# Substitutions in a minibinder against a Uma2 family endonuclease

The target is a Uma2 family endonuclease from Streptomycetaceae.

Target sequence: MELIDGNINVAPPPDGDHETIIDQLRQQMLGSAVALSASGNKGLVLPTGDHVVPDATYVPRGALRHARSWMPPDDVLLVVEVTSSDPNRDRKKKYRAYAQSGIPFYLLVDRRNGKVILYSDPERDAYTGRTEVAFGKRLVLPAPFSTTIDTADLVD

Starting binder sequence: SKEEKEKKEAKRLMKKMDDENEEEKEKDDKLLAKEKKKMKKNGGHMSRLLRLLRFKRLARRLHKEAKAAGNSKAYLEIVKWVKRRKRRIKKLPN

Modelled complex:
């Protein structure tokens, strides 16, 4: 359950392809130069008042210990959203909210269009850095992760 | 070797970060709390100072883990990120 722009959103459990993407991404993120903790079920309370549960949240190792169910985004390095095949009306709102929150990195796995997009360098309500690859290509995650994600393995 | 030179550079930078860190961290934590209150009262707008303080908090957490693990590659990548991100934040409007 999420609260976005004053609206309560309840979604059904994700499908297996969604969960495969999240699982494979987590395994590949073990290659990160910096040690991370990850969760697919961590509630964030954003400065806008929005309450979101990103499909994955990455923090420095140890940063989830003793965290409340809804935590501020202060320790969040990277959030991940995996789209469904349906239009996502909240995608623009989440993008702006993550940038406004100063979350350094936002990874969008766009299943409809077969793309993986990394947003970086948040400024006000936008990310000024953007790298996009089609499914099947390798995506470079820059410092501090400094690792490469093989997007072919996310969808297999 | 290139790897040995990089390890020496990482060690030097991490000592510099350590030498700066405990009193500065306490000051930064107090400022962070103050700026977060301002942000909540200002519709969630994150000031340039708050962006810098939050970034420094993240960098310190990564540094602590890299130090505990003896992970010199992490040191180098944290330094790359710190240098790039500080320049970007300083150019932001308030």
């Amino acid at each position: 359950m999420e609260l976005i722009d004053g609206n309560i959103n309840v979604a059904p459990p994700p499908d297996g392809d969604h969960e495969t993407i999240i699982d494979q991404l987590r395994q590949q993120m073990l290659g990160s130069a910096v040690a991370l903790s990850a969760s697919g079920n961590k509630g964030l309370v954003l400065p806008t008042g929005d309450h979101v549960v990103p499909d994955a949240t990455y923090v420095p190792r140890g940063a989830l210990r003793h965290a409340r169910s809804w935590m501020p985004p202060d320790d969040v390095l990277l959030v991940v959203e995996v789209t469904s095949s349906d239009p996502n009306r909240d995608r623009k709102k989440k993008y702006r909210a993550y940038a406004q929150s100063g979350i350094p990195f936002y990874l969008l796995v766009d299943r409809r269009n077969g793309k993986v997009i990394l947003y970086s360098d948040p400024e006000r309500d936008a990310y000024t850095g953007r790298t996009e690859v089609a499914f099947g290509k390798r995506l470079v995650l820059p410092a501090p992760f400094s690792t490469t994600i093989d997007t072919a393995d996310l969808v297999d | 070797s290139k790897e040995e030179k990089e390890k020496k550079e990482a060690k030097r930078l991490m000592k510099k970060m350590d030498d700066e860190n405990e009193e500065e961290k306490e000051k930064d934590d107090k400022l962070l709390a103050k700026e977060k209150k301002k942000m909540k009262k200002n519709g969630g707008h994150m000031s340039r100072l708050l962006r810098l303080l939050r970034f420094k908090r993240l960098a310190r957490r990564l540094h602590k883990e890299a130090k505990a693990a003896g992970n010199s590659k992490a040191y180098l990548e944290i330094v790359k990120w710190v240098k790039r991100r500080k320049r970007r934040i300083k150019k932001l409007p308030n």

All structures are computed rather than measured, and every statement about binding is a prediction drawn from the modeled interface.

## Trial 1: L58I

With L58I, the predicted affinity of the binder for the target stays where it was. Leu58, in binder helix 2, rests against target Pro60, Asp75, Leu77 and Pro104. Isoleucine, which branches closer to the backbone, reaches only Asp75 and Pro104, and binder Leu62 also loses touch with target Leu77. This largely nonpolar patch seems to tolerate a change in side-chain shape. The starting design remains the baseline.

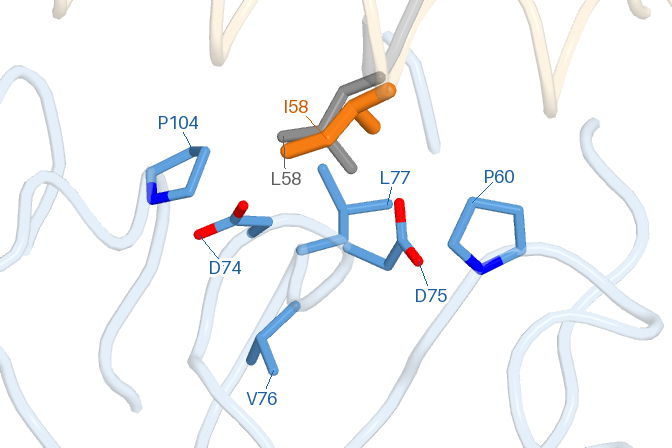
L58I near target Pro60, Asp75, Leu77 and Pro104, with the old side chain in gray, the new one in orange and target residues in blue. Only one of the repeated predictions is pictured each time, with dashes for its possible hydrogen bonds; the discussion ignores those that don't recur across predictions.

## Trial 2: R54Q

After R54Q, the binder is predicted to gain affinity over the baseline. Arg54, in binder helix 2, lies against target Pro73 and Asp74 and hydrogen-bonds to their backbone and to that of Ser101. Glutamine retains only the Asp74 contact and the Ser101 hydrogen bond, so the contacts alone do not explain the gain. One possibility is that a shorter, neutral side chain costs less to bury and hold in place. R54Q is carried forward.

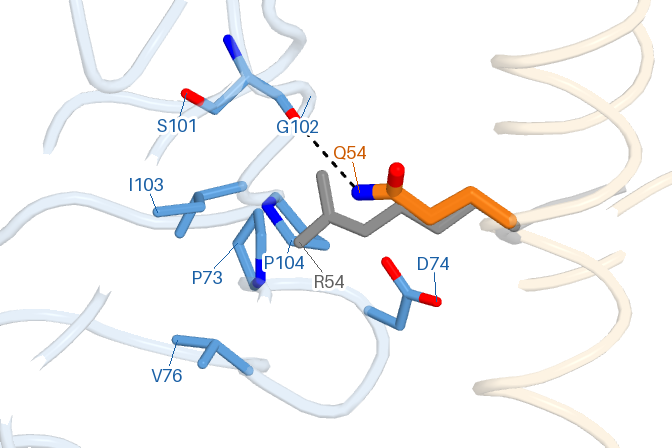
R54Q with target Pro73, Asp74 and Ser101.

## Trial 3: K36R

K36R appears to have no effect on modeled binding to the target. Lys36, in binder helix 1, forms a salt bridge with Asp74 in a target loop, and arginine forms the same bridge. Either positive group seems an adequate partner for this carboxylate. The baseline keeps Lys36.

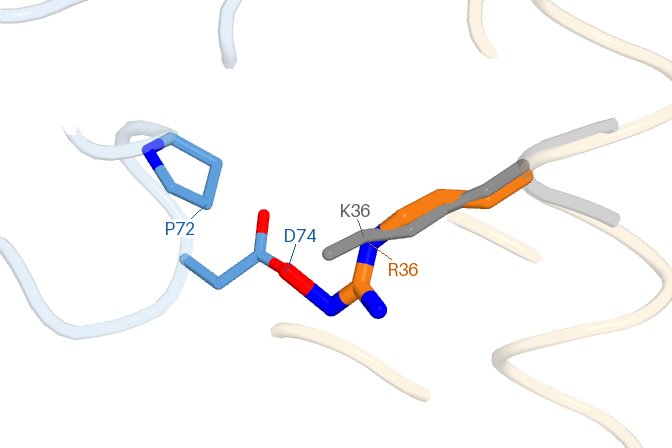
K36R beside target Pro72 and Asp74.

## Trial 4: L58V

After L58V, the binder is expected to bind about as before. The smaller valine still meets target Asp75 and Leu77 but no longer reaches Pro60 or Pro104. Elsewhere, binder Met46 and Gln54 engage target Gly102, the latter by a hydrogen bond to its backbone, and binder Arg57 meets target Asp74. These additions may offset the loss, although L58I also suggests that the exact aliphatic shape matters little here. Leu58 is retained.

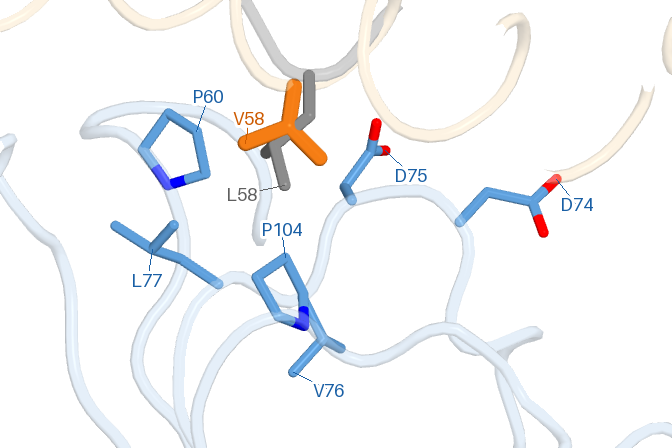
L58V among target Pro60, Asp75, Leu77 and Pro104.

## Trial 5: R85L

In the R85L variant, predicted recognition of the target is poorer than in the baseline. Arg85, in binder helix 3, lies along target Asp121 and Pro122, forming a salt bridge with the former and a hydrogen bond to the backbone of the latter. Leucine can form neither and makes no lasting contact with the target. Binder Arg51 also shifts a hydrogen bond from the backbone of target Ala99 to that of Pro122, and binder Gln54 leaves target Asp74. The loss plausibly reflects the removal of a positive charge from beside an acidic loop. Arg85 stays.

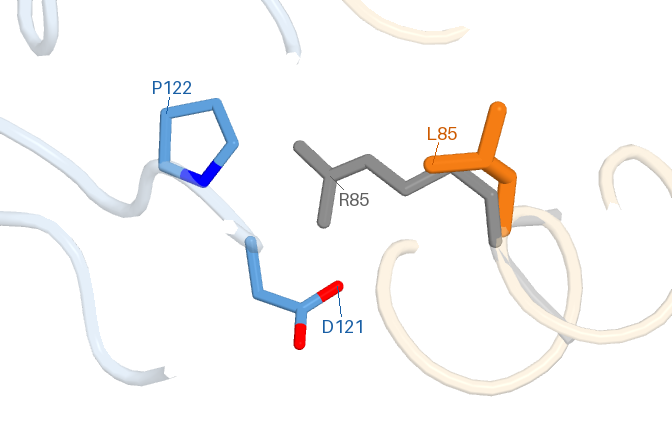
R85L next to target Asp121 and Pro122.

## Trial 6: R61M

With R61M, the computed affinity of the binder for the target rises. Binder Arg61, in helix 2, contacts target Pro60, Ala63 and Asp75 and forms a salt bridge with Asp75. Methionine gives up the bridge and Ala63 but stays against Pro60 and Asp75. A nonpolar side chain may suit the proline ring better, and binder Arg57 already offers Asp75 a counter-charge.

Shifts elsewhere may also contribute. Binder Glu65 meets target Val34, binder Ile78 meets target Pro144, and binder Arg85 gains a salt bridge with target Glu123. Meanwhile, binder Leu62 leaves target Val34, and binder Asn71 and Lys73 release target Ala33. The baseline becomes R54Q+R61M.

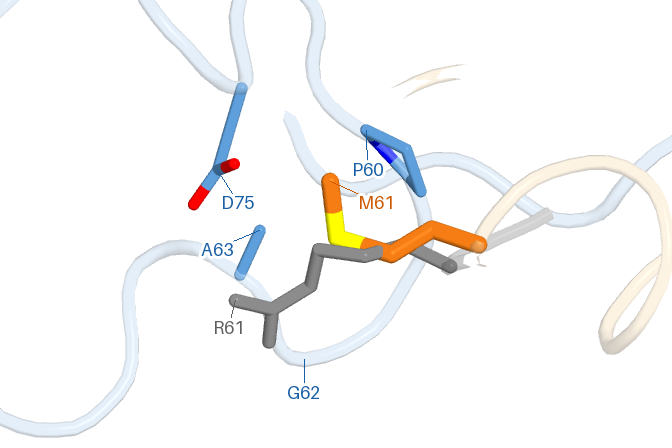
R61M with target Pro60, Ala63 and Asp75.

## Trial 7: I78F

After I78F, the binder shows a predicted gain in affinity over the baseline. Ile78, in binder helix 3, touches Pro144 in a target loop, and phenylalanine keeps that partner. Binder Leu62 meanwhile trades target Pro144 for Val34. Aromatic rings often sit favorably against proline, and the larger side chain may fill this nonpolar region more completely, though the contacts alone do not establish this. The baseline becomes R54Q+R61M+I78F.

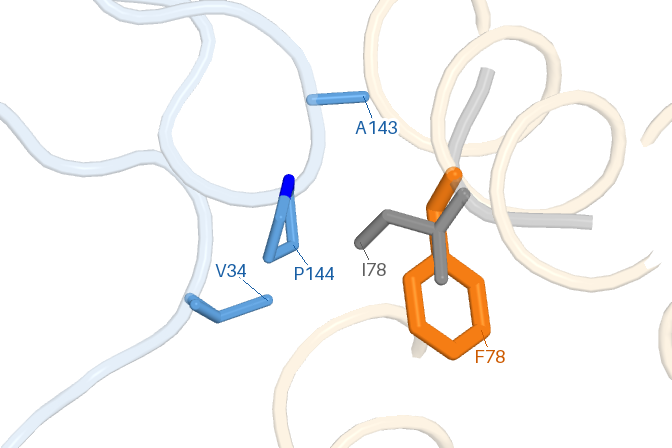
I78F near target Val34, Ala143 and Pro144.

## Trial 8: E77D

E77D appears to leave predicted binding unchanged. Glu77, in binder helix 3, hydrogen-bonds to Ser146 in a target strand. Aspartate, shorter by a methylene group, loses that bond and only grazes target Ala143. The hydrogen bond therefore seems to contribute little, perhaps because water can satisfy both partners equally well. The substitution is not carried forward.

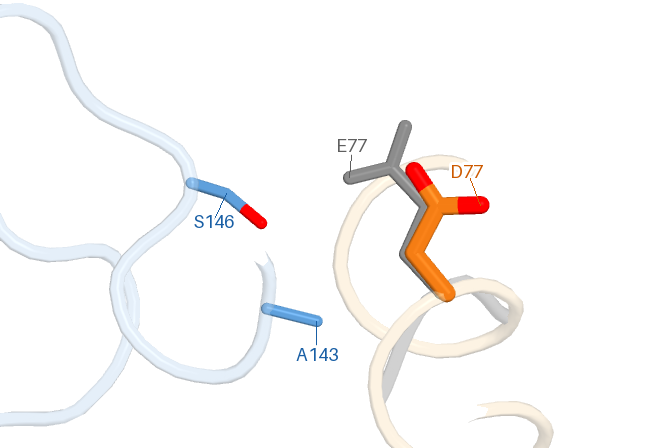
E77D beside target Ala143 and Ser146.

## Trial 9: P93K

After P93K, the binder likely binds as before, according to the prediction. Pro93, in the binder's C-terminal loop, leans against target Arg124. With lysine, a backbone hydrogen bond to the same residue replaces that contact. The exchange seems roughly even, as is plausible near a chain end that has room to adjust. The baseline keeps Pro93.

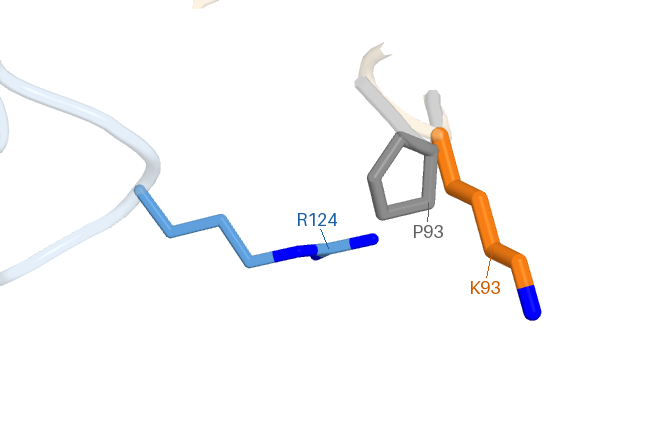
P93K next to target Arg124.

## Trial 10: E65L

In the E65L variant, modeled recognition of the target is about equal to that of the baseline. Glu65, in binder helix 2, contacts target Val34 and target Arg61 and forms a salt bridge with the latter. Leucine leaves the arginine and settles against target Val34, Ala35 and Pro60. The added nonpolar contact may balance the lost ion pair, or the pair may be worth little to begin with. Glu65 is retained.

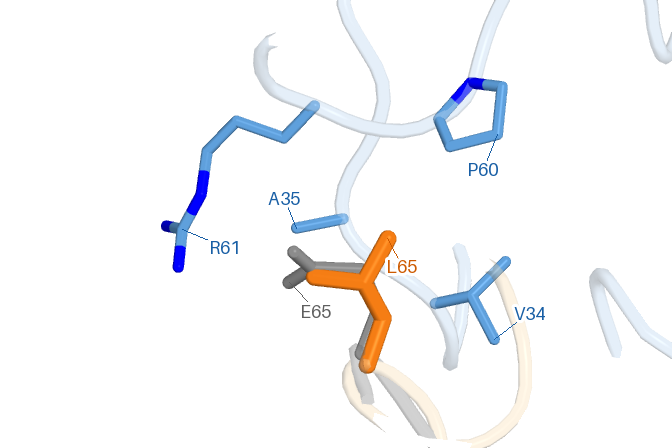
E65L among target Val34, Ala35, Pro60 and Arg61.

## Trial 11: M61F

With M61F, predicted affinity holds at the baseline level. In the current baseline, binder Met61 touches target Pro60, Ala63 and Asp75. Phenylalanine keeps Pro60 and Asp75 but not Ala63. A flexible thioether and a rigid ring thus fare alike, consistent with a site that favors nonpolar character without requiring a particular shape. Met61 stays.

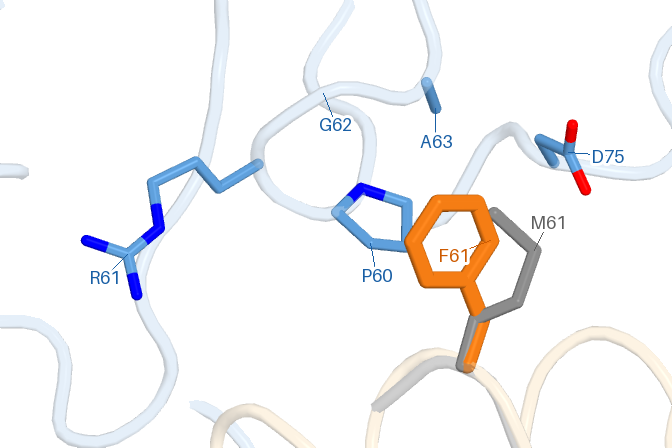
M61F with target Pro60, Ala63 and Asp75.

## Trial 12: R51K

After R51K, the binder is expected to match the baseline in affinity. Arg51, in binder helix 2, hydrogen-bonds to the backbone of target Ala99, Gln100 and Arg124 and lies against Arg124. Lysine keeps the charge but lacks the broad guanidinium group, and it only brushes Gln100 and Arg124. The contacts do not explain why losing this network costs so little. The baseline keeps Arg51.

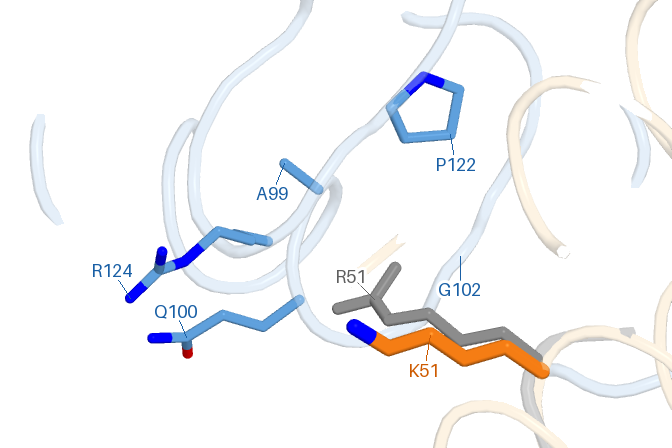
R51K near target Ala99, Gln100 and Arg124.

## Trial 13: M39A

M39A appears to make no difference to computed binding. Met39, in binder helix 1, reaches Pro47 in a target loop, whereas alanine is too short to maintain any contact with the target. The methionine contact is presumably peripheral to the main interface along binder helices 2 and 3. The substitution is not adopted.

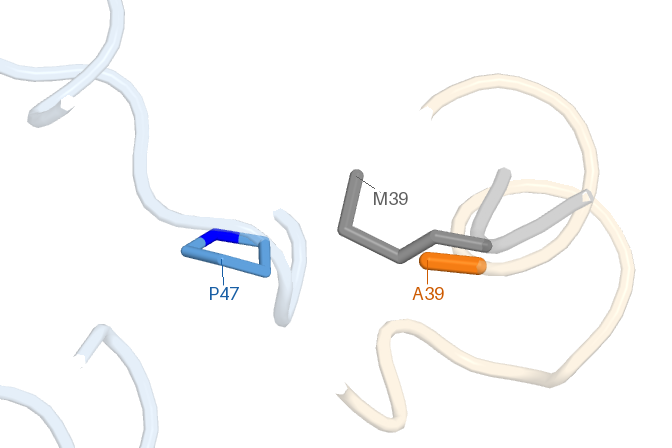
M39A beside target Pro47.

## Trial 14: R85K

After R85K, the binder is predicted to bind about as tightly as before. Binder Arg85 now forms salt bridges with target Asp121 and Glu123 and hydrogen-bonds to the backbone of Pro122. Lysine keeps only the Asp121 bridge, while binder Arg88 gains its own contact and salt bridge with Asp121. Together with R85L, this suggests that positive charge at position 85 matters more than the particular hydrogen bonds of arginine. Arg85 is retained.

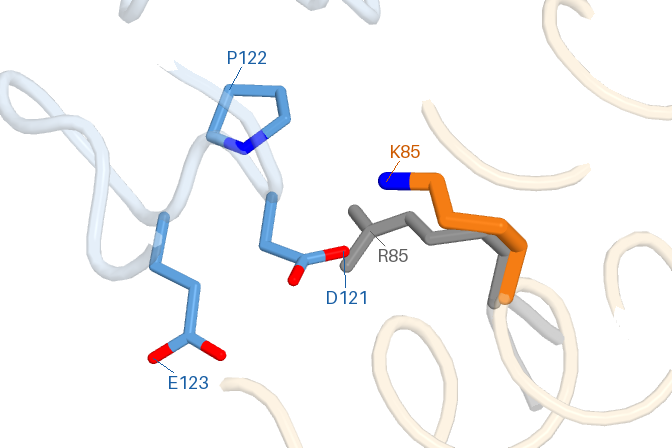
R85K with target Asp121, Pro122 and Glu123.

## Trial 15: E65R

In the E65R variant, predicted recognition of the target is on a par with the baseline. The charge reversal removes the salt bridge from binder Glu65 to target Arg61 and brings like charges close together. The new arginine nevertheless stays against target Val34 and Arg61 and hydrogen-bonds to the backbone of the latter. Acidic, nonpolar and basic side chains all fare alike here, so charge does not seem decisive. Glu65 stays.

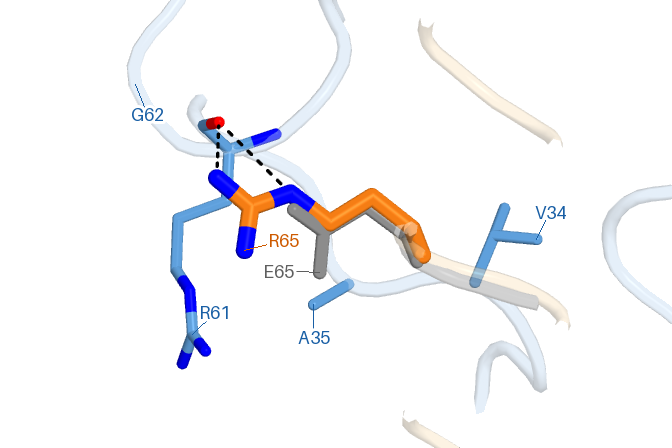
E65R near target Val34, Ala35, Arg61 and Gly62.

## Trial 16: E77A

With E77A, the modeled affinity of the binder is essentially unchanged. Alanine removes the hydrogen bond from binder Glu77 to target Ser146 and makes only glancing contact with target Ala143 and Ser146. E77D preserves the charge and E77A removes it, with the same outcome, suggesting that neither the charge nor the hydrogen bond is needed. The baseline keeps Glu77.

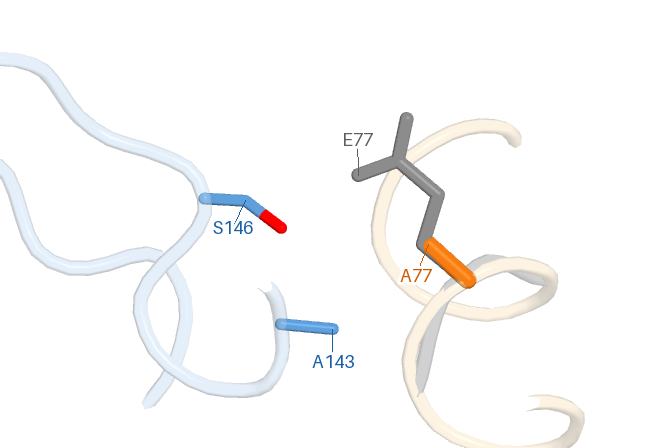
E77A next to target Ala143 and Ser146.

## Final design: R54Q+R61M+I78F

The best design overall is R54Q+R61M+I78F. Its predicted binding is far better than that of the starting design, and its interface is modeled with confidence.

Final binder sequence: SKEEKEKKEAKRLMKKMDDENEEEKEKDDKLLAKEKKKMKKNGGHMSRLLRLLQFKRLARMLHKEAKAAGNSKAYLEFVKWVKRRKRRIKKLPN

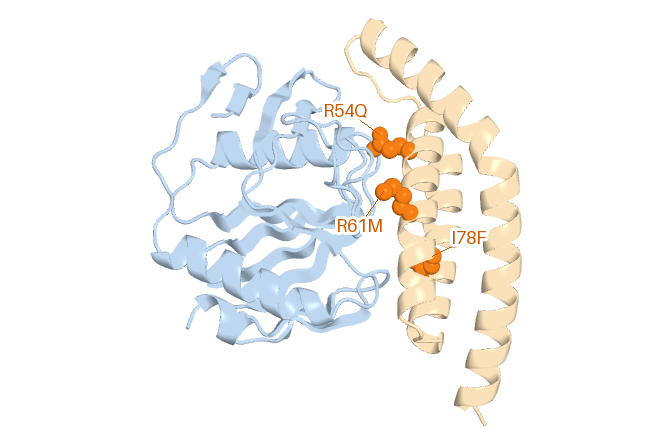
The final complex, with the target in pale blue, the binder in pale orange and the side chains changed by R54Q+R61M+I78F as orange spheres.

## What the predictions favor

The predictions favor a binder that covers the nonpolar surface formed by target Val34, Pro60, Leu77, Pro104, Phe105 and Pro144. Binder Leu58, Met61, Leu62, Phe78 and Trp81 provide this cover. Phenylalanine is preferred to isoleucine at position 78. Methionine is preferred to arginine at position 61, where phenylalanine serves about as well, and position 58 accepts leucine, isoleucine or valine. Leu62 and Trp81 are not varied, so their importance is inferred from contacts alone. Beside this surface, glutamine is favored over arginine at binder position 54, facing target Asp74 and Ser101.

The target's acidic loops are met by positive side chains: binder Lys36 and Arg57 at Asp74 and Asp75, and binder Arg84, Arg85 and Arg88 at Asp121 and Glu123. Lysine and arginine perform alike at binder positions 36, 51 and 85, and positions 39, 65, 77 and 93 are indifferent to the substitutions tried. The predictions argue against arginine at binder positions 54 and 61, and against replacing the positive charge at position 85 with a nonpolar side chain such as leucine.